Interviewer: How does the starting design, a 65-residue minibinder, sit on its target, an Hpt domain-containing protein from Neglectibacter?

Target: MDLKSCYTAFGGDYEEVLGRLYSEKLVKKFLLKFLEDKSFEAMVQAWKEGNGEEAFRMAHTLKGVCQNLGIARLGASGAKLSDLFRGGTIPPESGAVIAAAEEEYAQTRQAIETYRAETENL

Starting design: MSEEEEESPFFEWQREWFEELKDEMKEQGYSIEELERALYDFLRKNDDFDEETLEFIAKILEEYQ

Structure prediction before any mutation:
Amino acid sequence: MDLKSCYTAFGGDYEEVLGRLYSEKLVKKFLLKFLEDKSFEAMVQAWKEGNGEEAFRMAHTLKGVCQNLGIARLGASGAKLSDLFRGGTIPPESGAVIAAAEEEYAQTRQAIETYRAETENL
Amino acid sequence: MSEEEEESPFFEWQREWFEELKDEMKEQGYSIEELERALYDFLRKNDDFDEETLEFIAKILEEYQ
């Protein structure tokens, strides 16, 4: 799997991020850091706990990380969740958006993990 | 806790991201103008023009020269 195919797998925009970061080396470096990001898990945990303020903070972080890395599909869900949780609210429709985002997040991590394993000859 | 929320939840990740981008672009020989555009493209995409972020970008650009 090459980097462009990795982006296709998670619904990202490879050409857009490449245009901003100038090189495939930079794109690769920062995409792999996404595996270390904890904002999605923290957002879901806050949502389960009814902590709308923390859920907002984590959704906002997730949105920013995804937009920065060209992770367009998951980033759109992050933006939607950020708007839903704004002001510390947890509207009833949040669960459906969370469920969709959980699938998108799993697909994103799986694609990046597969890419990393192939480049590290695991 | 509005007074103690000077930094966005994103700021910690931004600091690391901006520093690494600066170092890598300098190693690869990019101009200060190219670095500035990359940093501002991030702000434009996130609609995230808070004062602390802009101050940090100014610091990054100063260090690049």
């Amino acid at each position: 799997m090459d980097l462009k195919s990795c982006y296709t797998a998670f619904g990202g925009d490879y050409e857009e991020v490449l245009g901003r970061l100038y090189s495939e080396k930079l794109v690769k470096k920062f995409l792999l850091k996404f595996l270390e990001d904890k904002s999605f898990e923290a957002m879901v945990q806050a949502w389960k706990e009814g902590n709308g303020e923390e859920a907002f903070r984590m959704a906002h972080t997730l949105k920013g990380v995804c937009q920065n890395l060209g992770i367009a599909r998951l980033g759109a869900s992050g933006a939607k969740l950020s708007d839903l949780f704004r002001g510390g609210t947890i509207p009833p429709e949040s669960g459906a958006v969370i469920a969709a985002a959980e699938e998108e997040y799993a697909q994103t991590r799986q694609a990046i993990e597969t890419y990393r394993a192939e480049t590290e000859n695991l | 806790m509005s007074e103690e929320e000077e930094e966005s939840p994103f700021f910690e990740w931004q600091r690391e991201w901006f520093e690494e981008l600066k170092d890598e672009m300098k190693e690869q020989g990019y101009s200060i103008e190219e670095l500035e555009r990359a940093l501002y493209d991030f702000l434009r995409k996130n609609d995230d023009f808070d004062e602390e972020t802009l101050e940090f970008i100014a610091k990054i650009l100063e260090e690049y020269q």

Designer: All structures and binding effects here are predictions, so experiments might disagree. The binder's first helix lays F10, W13, W17 and L21 across a largely hydrophobic surface that includes target L21, L26, F30, V65 and L69. Its second helix reaches target R20, Y22, Q67 and N68. Residues belong to the binder unless I call them the target's.

Interviewer: If we make E27->I/Y30->W, do we lose affinity?

Designer: Yes, predicted affinity falls. E27 grazes target K25, while isoleucine finds no lasting partner. Either ring at loop position 30 rests on target Y22. Losing a negative charge near the lysine may matter, but the contacts explain little.

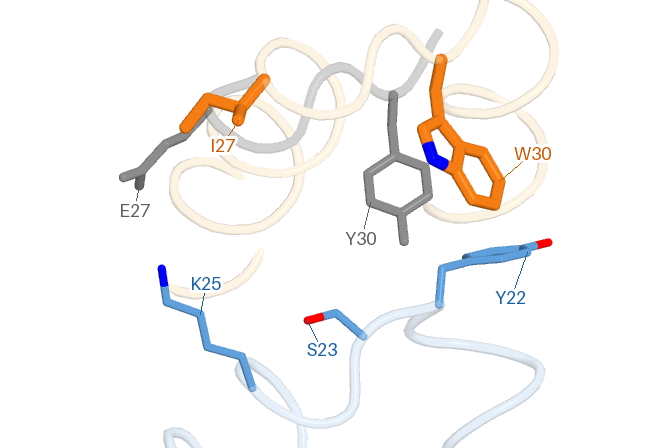
E27->I/Y30->W near target Y22, S23 and K25, with old side chains gray, new ones orange and target residues blue. Only one of the repeated predictions is pictured each time, with dashes for its possible hydrogen bonds; the discussion ignores those that don't recur across predictions.

Interviewer: Does L21->P tend to improve or spoil binding?

Designer: It spoils predicted binding badly. L21 lies against target L26 and F30, and the mutant has no reliable placement. Proline probably disrupts the first helix as well as removing that packing.

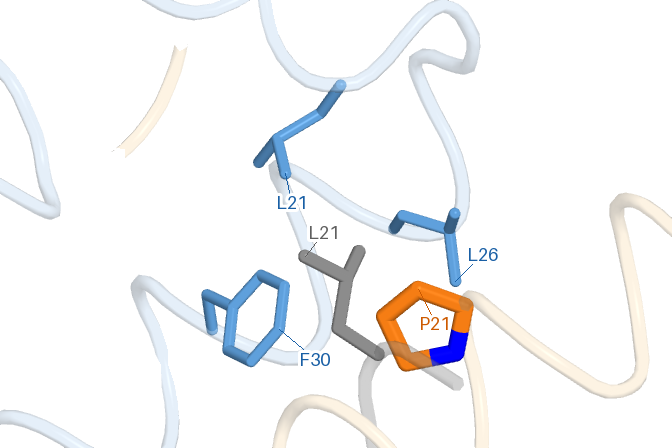
L21->P beside target L21, L26 and F30.

Interviewer: Tell me plainly whether F10->L/E20->A helps or harms.

Designer: It helps in the prediction, and becomes the current lead. L10 keeps target T61 and G64 but lets go of target V65. A20 gives up a salt bridge to target K33 and sits against target L26 and F30. The binder shifts, bringing W13 against target K33. Smaller side chains may let the helix settle better, though neither edit can claim that alone.

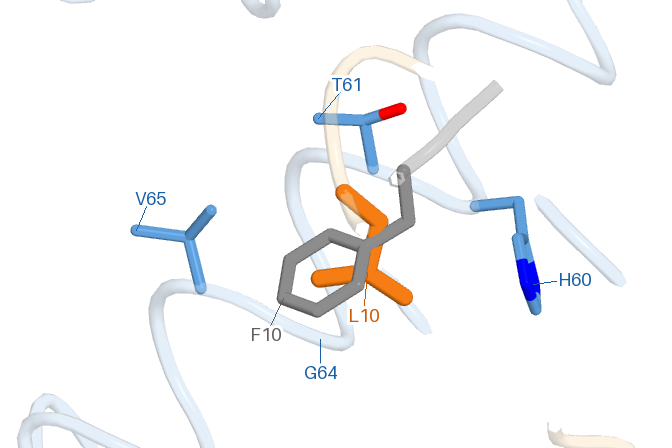
F10->L beside target T61, G64 and V65.

Interviewer: Does Q14->R/A20->Y cost us affinity?

Designer: Yes, modelled affinity drops. Position 14 loses its slight contact with target N68. Tyrosine at 20 meets target K29 and F30, while binder L21 parts from target L21. The large ring may prop the helix away, although the arginine could also contribute.

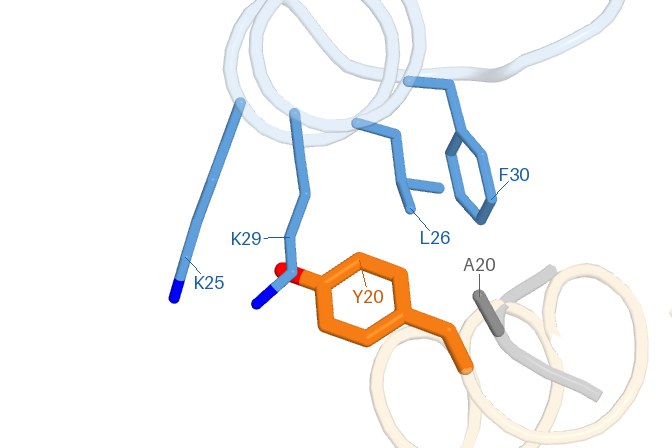
A20->Y among target L26, K29 and F30.

Interviewer: Is P9->R/L10->R/L21->F likely to improve binding or spoil it?

Designer: It is predicted to spoil it severely. R9 loses proline's light contacts, and R10 trades packing against target T61 and G64 for a hydrogen bond to target H60. F21 adds target L26, but the binder shifts and W13 leaves target V65. I suspect arginine suits leucine's snug site poorly, though the three effects are entangled.

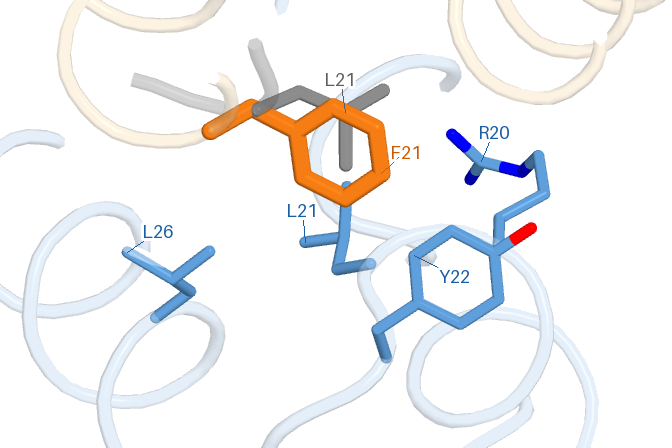
L21->F beside target L21, Y22 and L26.

Interviewer: Does W13->I/Q28->Y help or harm?

Designer: It harms computed binding. W13 nestles among target F30, K33, F34, V65 and L69 and hydrogen-bonds to target D37. Isoleucine only skims that site. Position 28 swaps a hydrogen bond to the backbone of target Y22 for one to target K25. The likelier cost is losing tryptophan, which offers both a broad ring and an NH donor.

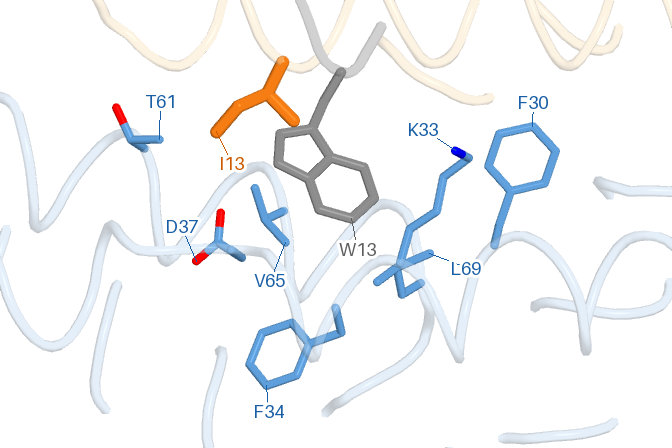
W13->I among target F30, F34, D37, V65 and L69.

Interviewer: If we make M25->Q/E27->D/F42->Y, does affinity fall?

Designer: Yes, sharply, in the prediction. In the current lead, M25 touches target Y22, E27 brushes target K25, and F42 lies against target R20, L21 and N68. The mutant cannot be placed with confidence, so its contacts are unknown. Added polarity at two packing positions is a plausible cause.

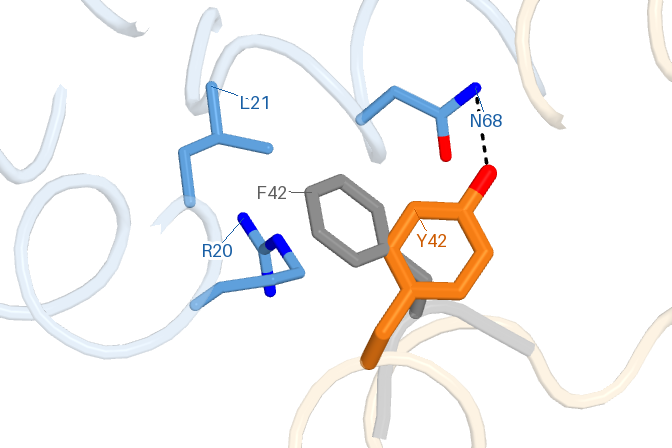
F42->Y beside target R20, L21 and N68.

Interviewer: Would L21->T/F42->Y improve or spoil binding?

Designer: It is expected to spoil it. L21 leans on target L21 and Y22, whereas the shorter, more polar threonine hardly reaches the surface. Y42 hydrogen-bonds to target N68 but loses target R20 and L21. Both edits loosen the cover over target L21, which the new bond apparently cannot repay.

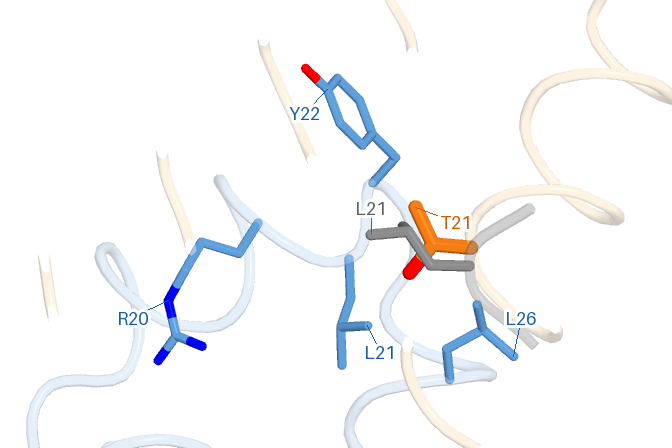
L21->T near target L21, Y22 and L26.

Interviewer: Plainly, does W17->M help or harm?

Designer: It helps predicted binding, and joins the current lead. Methionine keeps tryptophan's contacts with target F30, N68 and L69 and adds target L21. This edit stands alone, so it earns the credit. A flexible hydrophobic chain probably fits here better than a rigid ring.

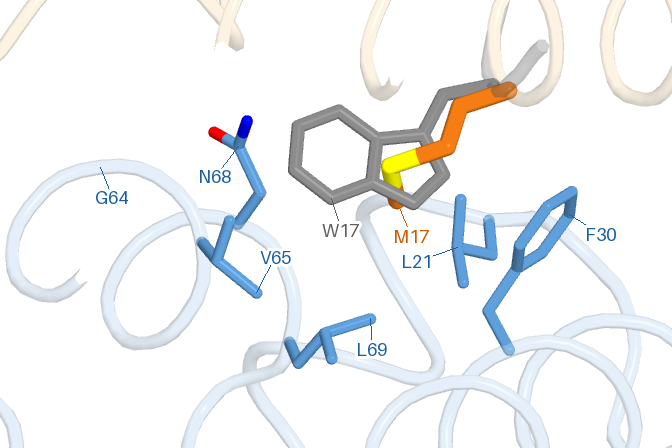
W17->M among target L21, F30, N68 and L69.

Interviewer: Do we lose affinity with N46->S?

Designer: No, predicted affinity is about the same. In the loop after the second helix, asparagine has no stable contact and serine just brushes target Q67. The current lead keeps N46.

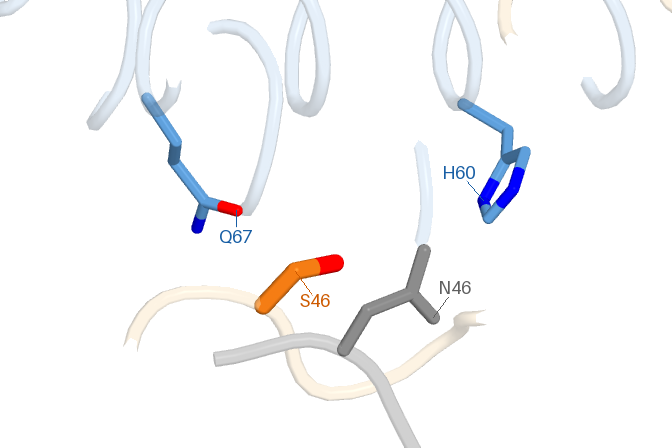
N46->S near target H60 and Q67.

Interviewer: Does W13->R/E24->V/K45->H tend to improve or spoil things?

Designer: It tends to spoil modelled binding. R13 forms a salt bridge with target D37 but gives up tryptophan's broad packing. V24 loses the salt bridge to target K25, and H45 replaces the one to target E16 with a hydrogen bond. Any of these could hurt, though the result again suggests that position 13 needs its ring.

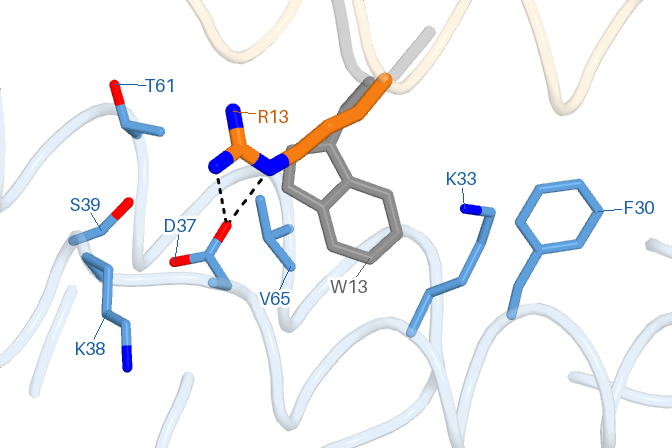
W13->R near target F30, K33, D37 and V65.

Interviewer: Tell me whether M17->E/D41->N/F42->L helps or harms.

Designer: It harms predicted binding greatly. E17 hydrogen-bonds to target N68 but loses target L21 and L69. N41 loses a faint contact with target R20, and L42 scarcely reaches phenylalanine's partners. A charge in a hydrophobic site, with thinner packing beside it, probably explains the drop.

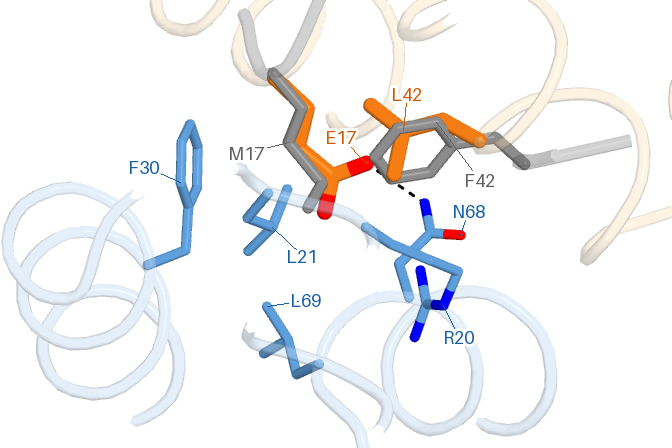
M17->E/F42->L among target R20, L21, F30, N68 and L69.

Interviewer: If we make E4->N/A38->H/N46->S, do we lose affinity?

Designer: No, we gain predicted affinity, and all three edits enter the current lead. Position 4 has no lasting contact either way. A38 touches target Y22, while H38 hydrogen-bonds to the backbone of target R20. S46 now bonds to target R20 and N68, and Q14 also bonds to target N68. Since serine alone changes little, H38 may supply the gain or help position it.

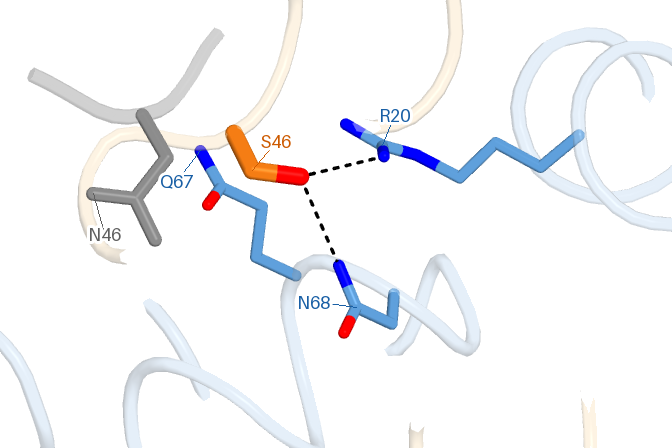
N46->S near target R20, Q67 and N68, with the old binder laid onto the new pose.

Interviewer: Should K45->H/D47->S improve or spoil binding?

Designer: The prediction is that it spoils it. K45 has a backbone hydrogen bond with target R20, which histidine only grazes. S47 keeps the bonds to target Q67 but loses aspartate's salt bridge to target K63. F42 and S46 also lose their bonds to target R20, so these polar contacts seem to depend on each other.

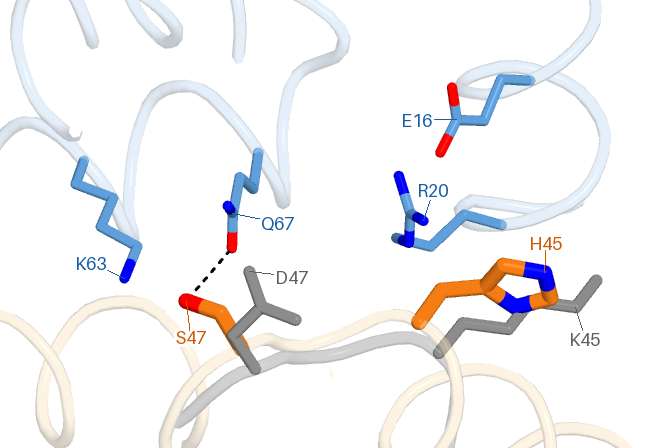
K45->H/D47->S near target E16, R20, K63 and Q67.

Interviewer: Is A20->V a help or a harm?

Designer: Neither, really, as computed. Valine keeps target L26 and F30 and adds target K29 without clear benefit. There seems to be room for a small branched side chain, but the current lead retains alanine.

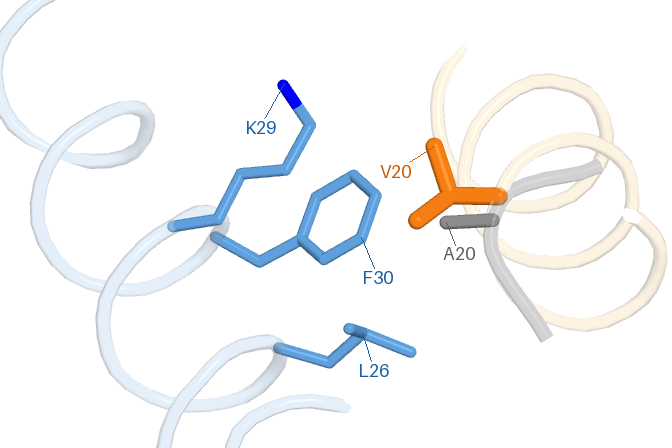
A20->V beside target L26, K29 and F30.

Interviewer: With L21->I/Q28->D, do we lose affinity?

Designer: No, modelled affinity rises, and both edits stay. I21 keeps target L21 and exchanges target L26 for target Y22. D28 hydrogen-bonds to that tyrosine, where glutamine only rests against it in the current lead. M25 regains its contact with the same residue, though Y30 loses a bond to it. A better fit around target Y22 may be the reason, but neither edit is isolated.

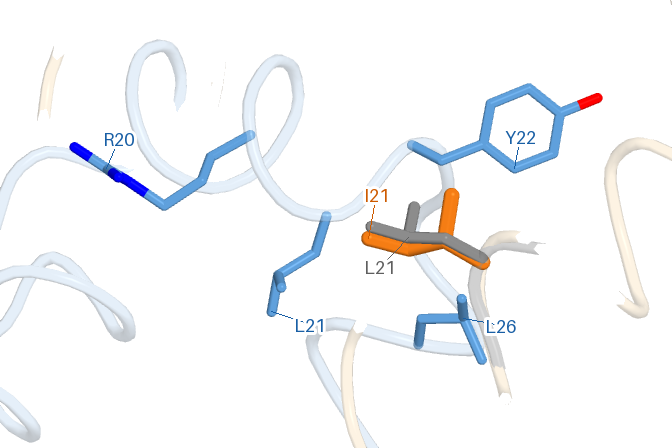
L21->I beside target L21, Y22 and L26.

Interviewer: Which design comes out best overall?

Designer: That mutant, which carries E4->N/F10->L/W17->M/E20->A/L21->I/Q28->D/A38->H/N46->S. It is predicted to bind far better than the start, with a confidently modelled interface.

Final design: MSENEEESPLFEWQREMFEAIKDEMKEDGYSIEELERHLYDFLRKSDDFDEETLEFIAKILEEYQ

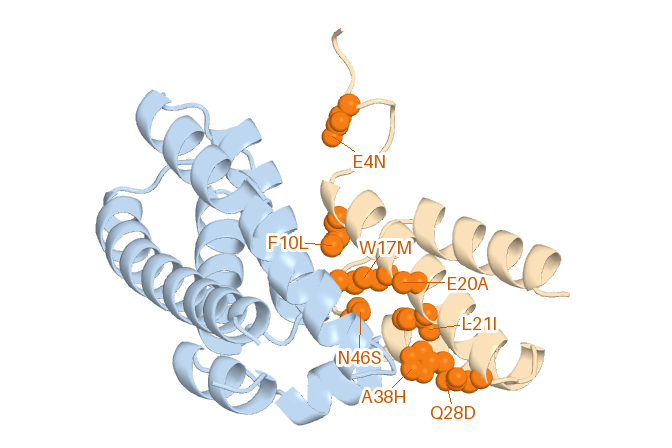
The final complex, with the target pale blue, the binder pale orange and side chains that differ from the start as orange spheres.

Interviewer: What does this target want from a binder?

Designer: The predictions favor a helix with a carefully sized hydrophobic face. That means tryptophan at 13, reaching target F34 and D37, flexible methionine at 17 between target L21, F30 and L69, leucine at 10, a small residue at 20, and isoleucine or leucine at 21. Phenylalanine at 42 adds packing from the second helix.

Around that core, they favor M25 and D28 at target Y22, hydrogen bonds from H38, K45 and S46 to target R20, and acidic residues facing target K25 and K63, supplied in the final design by E24 and D48.

They disfavor proline within the first helix, charges at 10, 13 or 17, a large ring at 20, and smaller or more polar replacements at 42. Apart from the proline, those warnings rest on combined edits, so each is less certain on its own.